A glutamate in a short loop between two helices is the standout residue of this site. The target is a helix-turn-helix domain-containing protein from Lactiplantibacillus, and the binder is an antibody Fv. All structures here are computed, and effects on binding are estimated from those models rather than measured.

Target: MKIVIGSKIKEQRQQHEWSQQTVAERLHVSRQTISKWELGKSYPDLELLVALSKLFAVSTDELLGLSRRPVQRPWWQLLLRKRSRTDMTVKWYSGGAGSGTCCCGHN

Starting Fv: VH: QVQLVQSGAEVKKPGSSVKVSCKASGGTFTDANFHWVRQAPGQGLEWIGRIILDDGVTNYNQKFKGRATITADKSTSTAYMELSSLRSEDTAVYYCARITYKGATLLMYWGQGTLVTVSS VL: QIQLTQSPSSLSASVGDRVTITCSASSSSKFFYWYQQKPGKAPKAWIYYISNLASGVPSRFSGSGSGTDYTLTISSLQPEDFATYYCQQKYKNLRTFGGGTKVEIK

Computed backbone of the complex, before any changes:
Amino acid sequence: MKIVIGSKIKEQRQQHEWSQQTVAERLHVSRQTISKWELGKSYPDLELLVALSKLFAVSTDELLGLSRRPVQRPWWQLLLRKRSRTDMTVKWYSGGAGSGTCCCGHN
Amino acid sequence: QVQLVQSGAEVKKPGSSVKVSCKASGGTFTDANFHWVRQAPGQGLEWIGRIILDDGVTNYNQKFKGRATITADKSTSTAYMELSSLRSEDTAVYYCARITYKGATLLMYWGQGTLVTVSS
Amino acid sequence: QIQLTQSPSSLSASVGDRVTITCSASSSSKFFYWYQQKPGKAPKAWIYYISNLASGVPSRFSGSGSGTDYTLTISSLQPEDFATYYCQQKYKNLRTFGGGTKVEIK
């Protein structure tokens, strides 16, 4: 199994259209730290993994590359269902621009 | 207070190319994403593509892939969009837009638009 | 690339009316935006991330989304709200605009 958090961080950052500096400021780390994570040269600790999950409004499993299709019943589908019947677009997103709290999509 | 000033209107012949510039002033250039959007007369908005300045990654609407090239020059704080093999249907107002964030707050700025007319 | 169906394409309404504009997308995404455009002007970001009002947007505007269906609502239409509104979704780093809704005075 390959740990893919670096590519997942970059994907999420680019989807939000944030610079590495913007993410670094939000997490109170250096831009170099974000760059090292994205290149796979270092990894966030557990506290920072949780902070990334909240910042991007995605599950920690998605950041680790675990949520896509090895299982029939991903745990995050059970948690997300209470906010909307079909949603990954819950109004509680905290994707750097939300006024509401975070909410994760189904993917 | 970012301002985006675009190059002036252009009249082009079919088959030629156009390169529209978008000069940013005020604020920092390096943390922004630049988007290009066009609007044909009487029509809706159409997204062309964007560039992320920190690593130069570009993404294009598939309709324009192969014809549109988006670049930026950090030394002059200027973004560019070049469209090749022009046709009459490319007649439109071309806008640049800059997206950045201060914390959670979206900051979005638009250029004044550049009319490109493609005619014989 | 995603498809966005925006409806209606135009509507006529009176000051004080409640107005709802809808967009239906082929895919679900939290990156969903609304823009206001007046004739001869560049668009302005109006709502981002489904429901966040851009700076300076009056509180009579709201945005919501469920699944692949998204709405912009004006609770009490004002004269300055007569404009064309566009939805936009970003999915996999590509953006698509809806066809626009022209809101006109009745």

H: and L: mark the binder's heavy and light chains, and unprefixed residues belong to the target. Numbering runs sequentially along each chain, with no antibody scheme applied.

The glutamate is E17. At the start it forms salt bridges with H:R50, L:K90 and L:R95 and a hydrogen bond with H:H35, while H:N33 holds its backbone. Nearby, CDR-H2 meets K10, R13 and Q14, and aromatic side chains cover H16 and W18. Each mutant is built on the running best, initially this Fv, and compared with it.

H:Y101A is predicted to weaken binding. The CDR-H3 tyrosine lies against W18, and with alanine there the complex has no reliable pose. A methyl group probably cannot replace a ring's broad contact with tryptophan. The tyrosine stays.

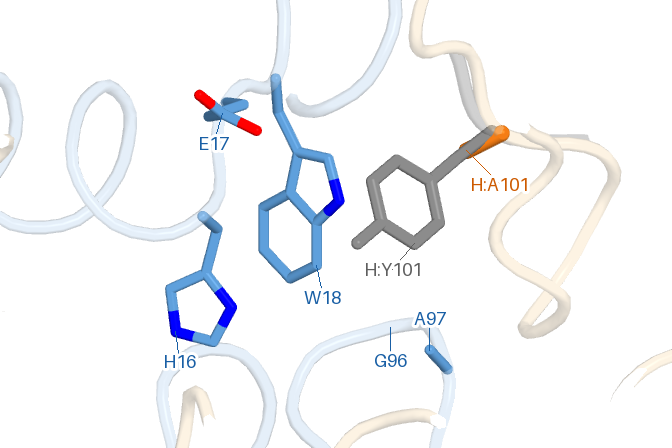
H:Y101A laid onto the earlier pose near H16, E17 and W18, with the old side chain gray, the new one orange and target residues blue. Each close-up shows one of several predicted models, with close polar atoms joined by dashes; the text counts only contacts that most of the models share.

With L:S29H + L:F31Y + L:Y49S, the modelled interaction gets weaker, and the changes are dropped. L:S29 has no stable contact, but L:F31 rests on Q15 and H16, and L:Y49 in CDR-L2 hydrogen-bonds to H16 and touches G95 and A97. Shrinking that tyrosine is a plausible culprit, although the mutant's placement is uncertain and the three effects cannot be separated.

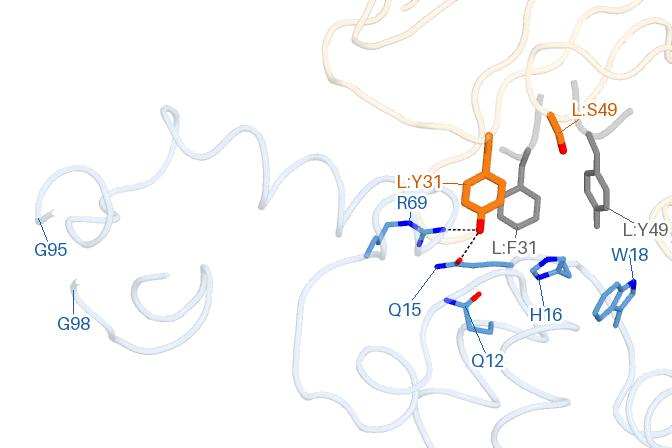
L:Y49S and L:F31Y, with target residues including Q15, H16, W18 and G95.

L:Y48M is predicted to be severely damaging and is rejected. This framework tyrosine has no consistent target contact, yet without it no dependable binding mode emerges. The contacts don't explain this; the ring may support the neighbouring loops.

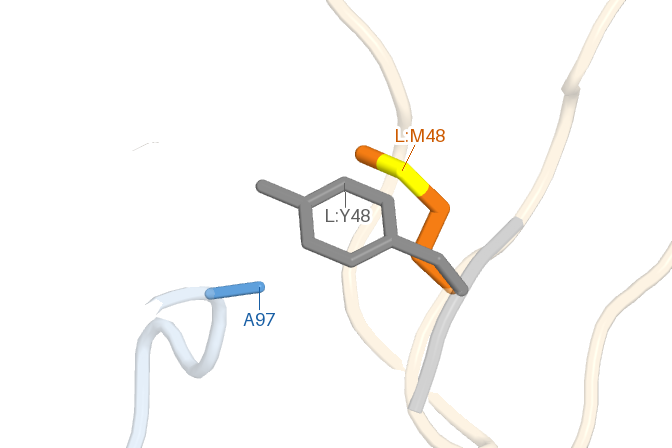
L:Y48M laid onto the earlier pose, with A97.

H:N33T + L:K90L is predicted to strengthen binding and becomes the running best. In CDR-H1, threonine gives up the asparagine's bond to the E17 backbone and only grazes that residue. In CDR-L3, leucine sits against E17, replacing the lysine's salt bridge and its contacts with Q15. As the pose moves, H:R50 bonds to the Q14 backbone and H:D54 settles against S19 and Q20. With two arginines already nearby, E17 may gain more from a snug neighbour than from another charge, though neither change is tested alone.

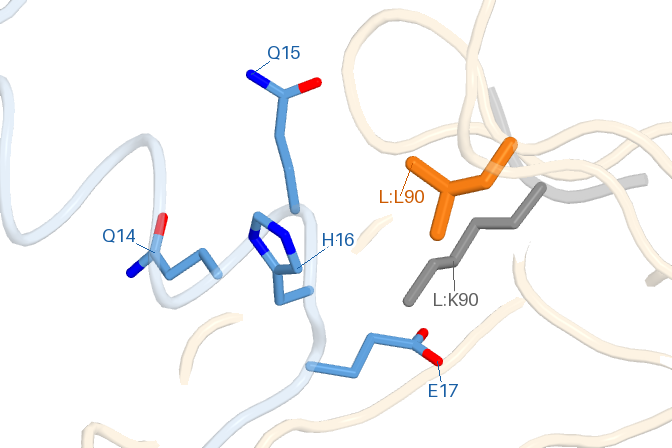
L:K90L beside Q14, Q15, H16 and E17.

L:Y91I is predicted to be tolerated, with no real gain. The pose adjusts, but neither side chain at this CDR-L3 position keeps hold of the target, which probably explains the indifference. The running best keeps its tyrosine.

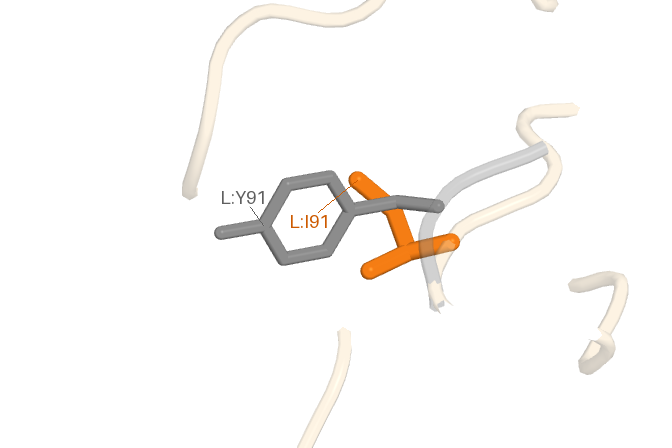
L:Y91I, with no target residue close enough to draw.

After H:V57S, the modelled interaction gets stronger, and the change is carried forward. Valine in CDR-H2 only brushes Q14, whereas serine hydrogen-bonds to it, and a small hydroxyl seems the better partner for that polar amide. The accompanying shift may help too: H:T33 bonds to the E17 backbone, and the H:D31 backbone to S19. In exchange, H:R50 lets go of the Q14 backbone, L:F31 leaves Q15, and H:D31 comes near the similarly charged E25.

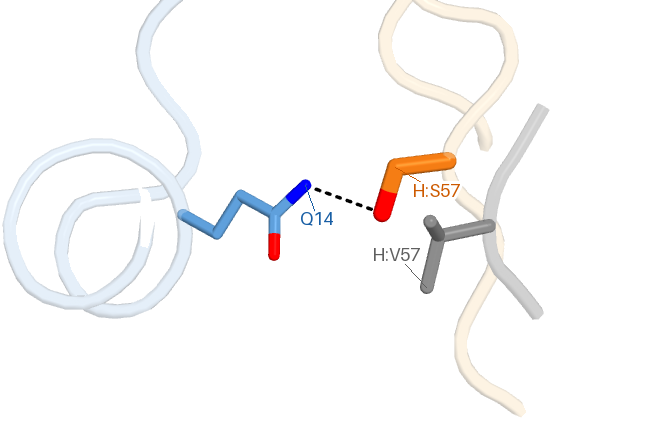
H:V57S next to Q14.

H:I99L is predicted to be advantageous and joins the running best. Isoleucine at this CDR-H3 position makes no lasting contact, while leucine nestles against E17. The two are the same size, so moving the branch away from the backbone probably improves the fit. In the new pose, the H:G103 backbone bonds to W18, and H:T105 rests on H16 and bonds to its backbone. The H:R50 salt bridge to E17 is lost, as are the contacts of H:Y101 with W18 and T22.

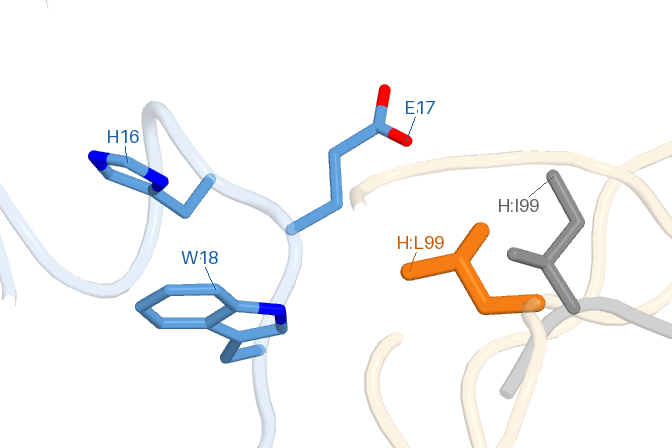
H:I99L near H16, E17 and W18, with the old binder laid onto the new pose.

For H:D55Y + L:S51L, the prediction is weaker binding, so neither is kept. By now H:D55 forms a salt bridge with R13, though it also sits near the acidic E38. Tyrosine instead lies along K10 and Q20 and hydrogen-bonds to Q20 and E38, while the new CDR-L2 leucine reaches L80 from a previously idle position. H:D54 takes over R13 but loses its bond to the Q21 backbone, and H:G103 loses W18. The added contacts may not repay the bonds they displace.

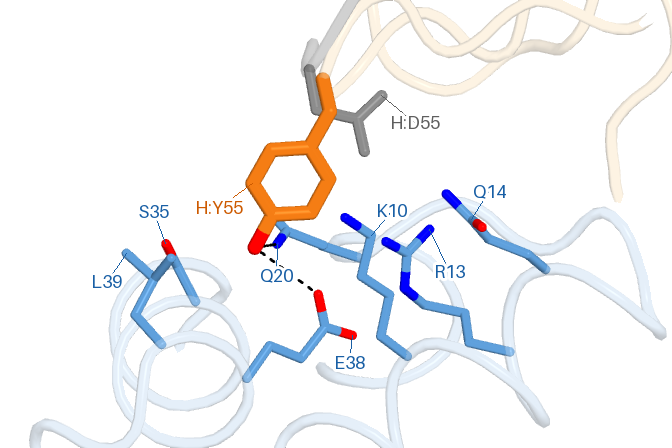
H:D55Y among K10, R13, Q14, Q20 and E38, with the old binder laid onto the new pose.

H:D31T + H:H35S is predicted to be damaging and is set aside. Threonine preserves the aspartate's backbone bond to S19 and its contact with Q21 while removing the like charge near E25, which looks harmless. Serine, however, loses the histidine's hydrogen bond to E17. That loss, or the space left by the ring, is the likelier cause, but the pair leaves it unproven.

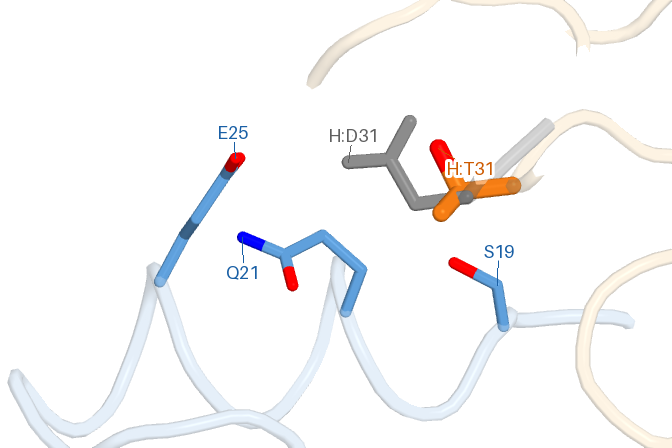
H:D31T with S19, Q21 and E25.

With H:T105W + L:N93M, the modelled interaction gets weaker, and the running best stands. H:T105 fits against H16 and E17 and bonds to the H16 backbone, whereas tryptophan contacts the target's T101 and C102, near its C-terminus. Methionine extends the light-chain contact from Q15 to Q14 as well. H:Y101 regains W18, but H:L99 comes off E17 and H:G103 loses its bond to W18. The bulky indole may be pulling CDR-H3 out of place.

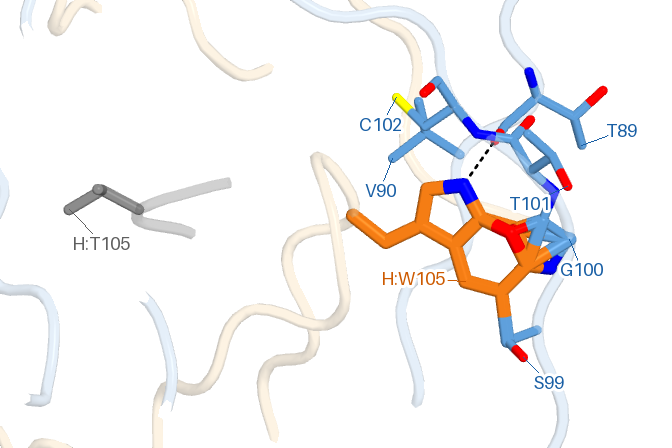
H:T105W near the target's S99, G100, T101 and C102, with the old binder laid onto the new pose.

H:T33V + H:S57G + L:K92N is predicted to weaken binding and is not adopted. Both heavy-chain changes remove a hydroxyl, and the hydrogen bonds to the E17 backbone and to Q14 fade to glancing contacts. Valine is nearly threonine's shape, so polarity is probably what matters there. H:G103 and H:T105 also lose their hold on W18 and H16, respectively. Neither L:K92 nor its replacement engages the target.

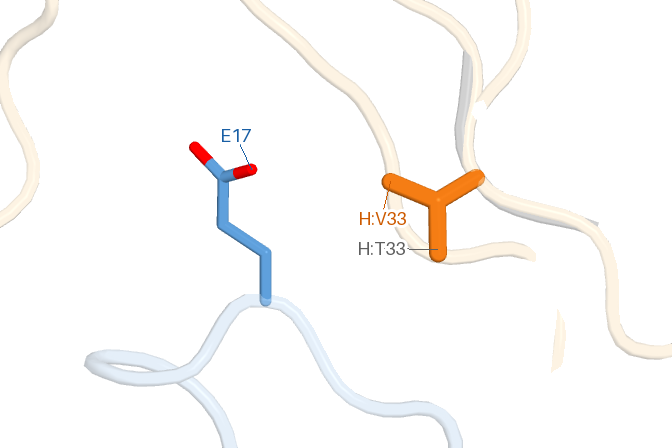
H:T33V beside E17, with the old binder laid onto the new pose.

H:T28S + H:K102S + L:K30R leaves predicted binding about the same and is not carried forward. H:T28 and its replacement both stay off the target. H:K102 gives up a salt bridge with E25, and the CDR-L1 arginine adds only faint contacts with W75 and W76 to the lysine's equally faint ones with H16, F56 and A57. The salt bridge seems to be worth little, unless the other changes offset its loss.

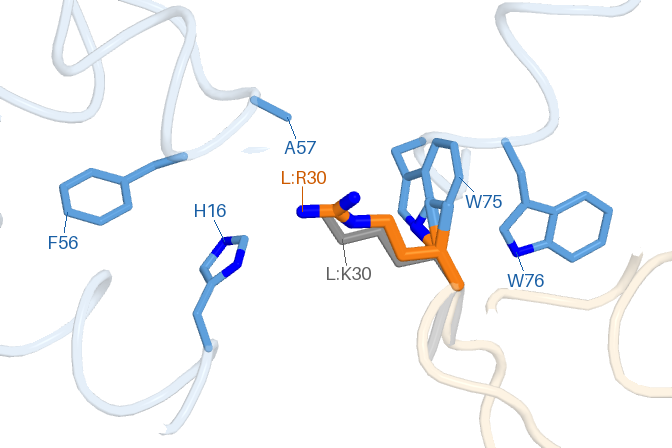
L:K30R with H16, F56, A57, W75 and W76, the old binder laid onto the new pose.

With H:Y101F + H:L106P + L:K92N, the modelled interaction gets stronger, and all three enter the running best. H:Y101 has no regular contact at this stage, but phenylalanine lies against W18 and T22, where a ring without a hydroxyl may sit more easily. The other two positions have no stable contact before or after, although proline could restrain CDR-H3. The H:G103 backbone switches from W18 to R26, while the bonds from H:H35 to E17 and from H:T105 to the H16 backbone disappear, so those bonds appear dispensable in this pose. No single change can take the credit.

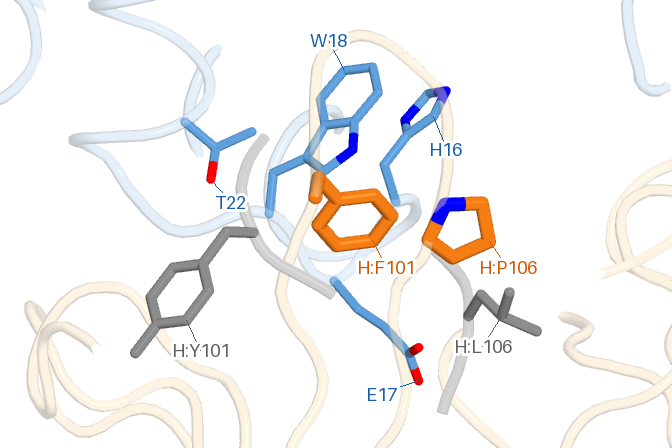
H:Y101F and H:L106P near H16, E17, W18 and T22, with the old binder laid onto the new pose.

H:G103D + H:A104K is predicted to be tolerated but no better, so the running best is unchanged. Aspartate replaces the glycine's backbone bond to R26 with a salt bridge. Lysine puts a positive charge beside the same arginine, which alanine only skims. The attraction and repulsion may cancel.

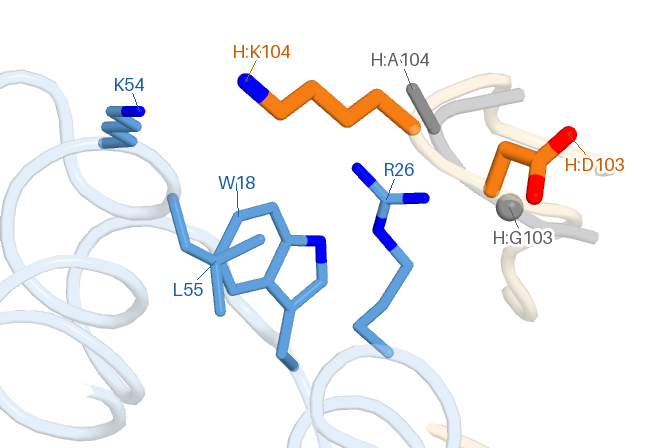
H:G103D and H:A104K with W18, R26, K54 and L55.

L:K30R alone makes essentially no difference to predicted binding and is not kept. The lysine now has no persistent contact, and arginine merely brushes H16, F56, A57 and W76. As in the earlier combination, the position seems too peripheral for this conservative swap to matter.

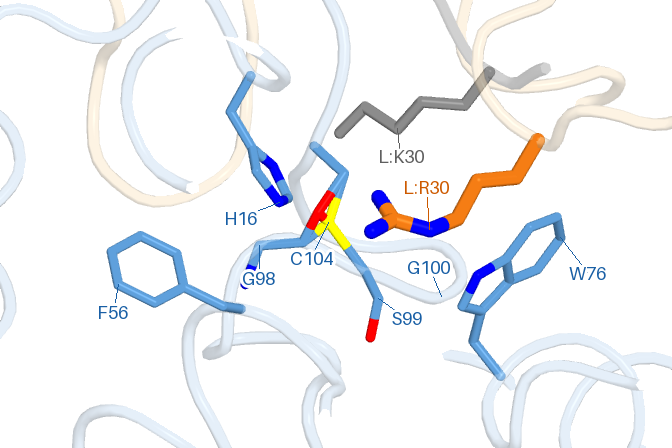
L:K30R with target residues including H16, F56 and W76.

The best design overall is H:N33T + H:V57S + H:I99L + H:Y101F + H:L106P + L:K90L + L:K92N. Its modelled interaction is far stronger than the starting Fv's, and its interface is predicted with confidence.

Final Fv: VH: QVQLVQSGAEVKKPGSSVKVSCKASGGTFTDATFHWVRQAPGQGLEWIGRIILDDGSTNYNQKFKGRATITADKSTSTAYMELSSLRSEDTAVYYCARLTFKGATPLMYWGQGTLVTVSS VL: QIQLTQSPSSLSASVGDRVTITCSASSSSKFFYWYQQKPGKAPKAWIYYISNLASGVPSRFSGSGSGTDYTLTISSLQPEDFATYYCQQLYNNLRTFGGGTKVEIK

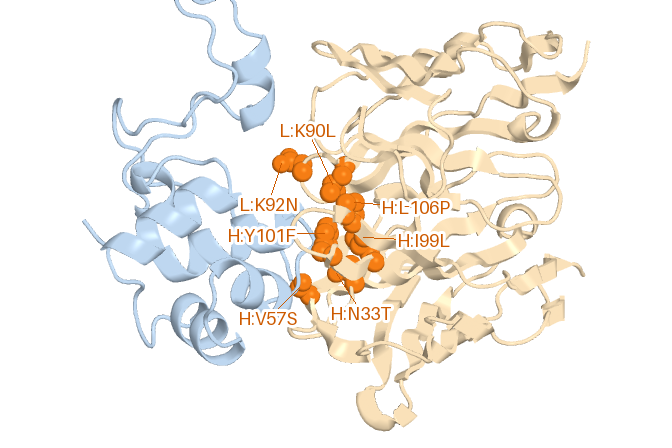
The whole final complex, with the target pale blue, the binder pale orange and side chains that differ from the start as orange spheres.

For this target, the predictions favor a binder centred on E17, with a salt bridge from L:R95, leucines alongside at H:99 and L:90, and a small hydrogen-bonding residue at H:33 for its backbone. The surrounding polar surface suits short polar side chains: H:S57 for Q14, H:D55 for R13 and Q14, H:D54 for the Q20 and Q21 backbone, and L:N93 for Q15. Aromatic rings are favored at H:101, against W18 and T22, and retained at L:31, against H16.

The predictions argue most directly against cutting H:101 down to alanine or swapping framework L:Y48 for methionine. On the less certain evidence of combined changes, they also disfavor bulky rings at H:55 and H:105, removing the hydroxyls at H:33 and H:57, and shrinking H:H35 or L:Y49. Rearranging charges near E25 and R26, or adding glancing contacts at the rim, brings no predicted gain.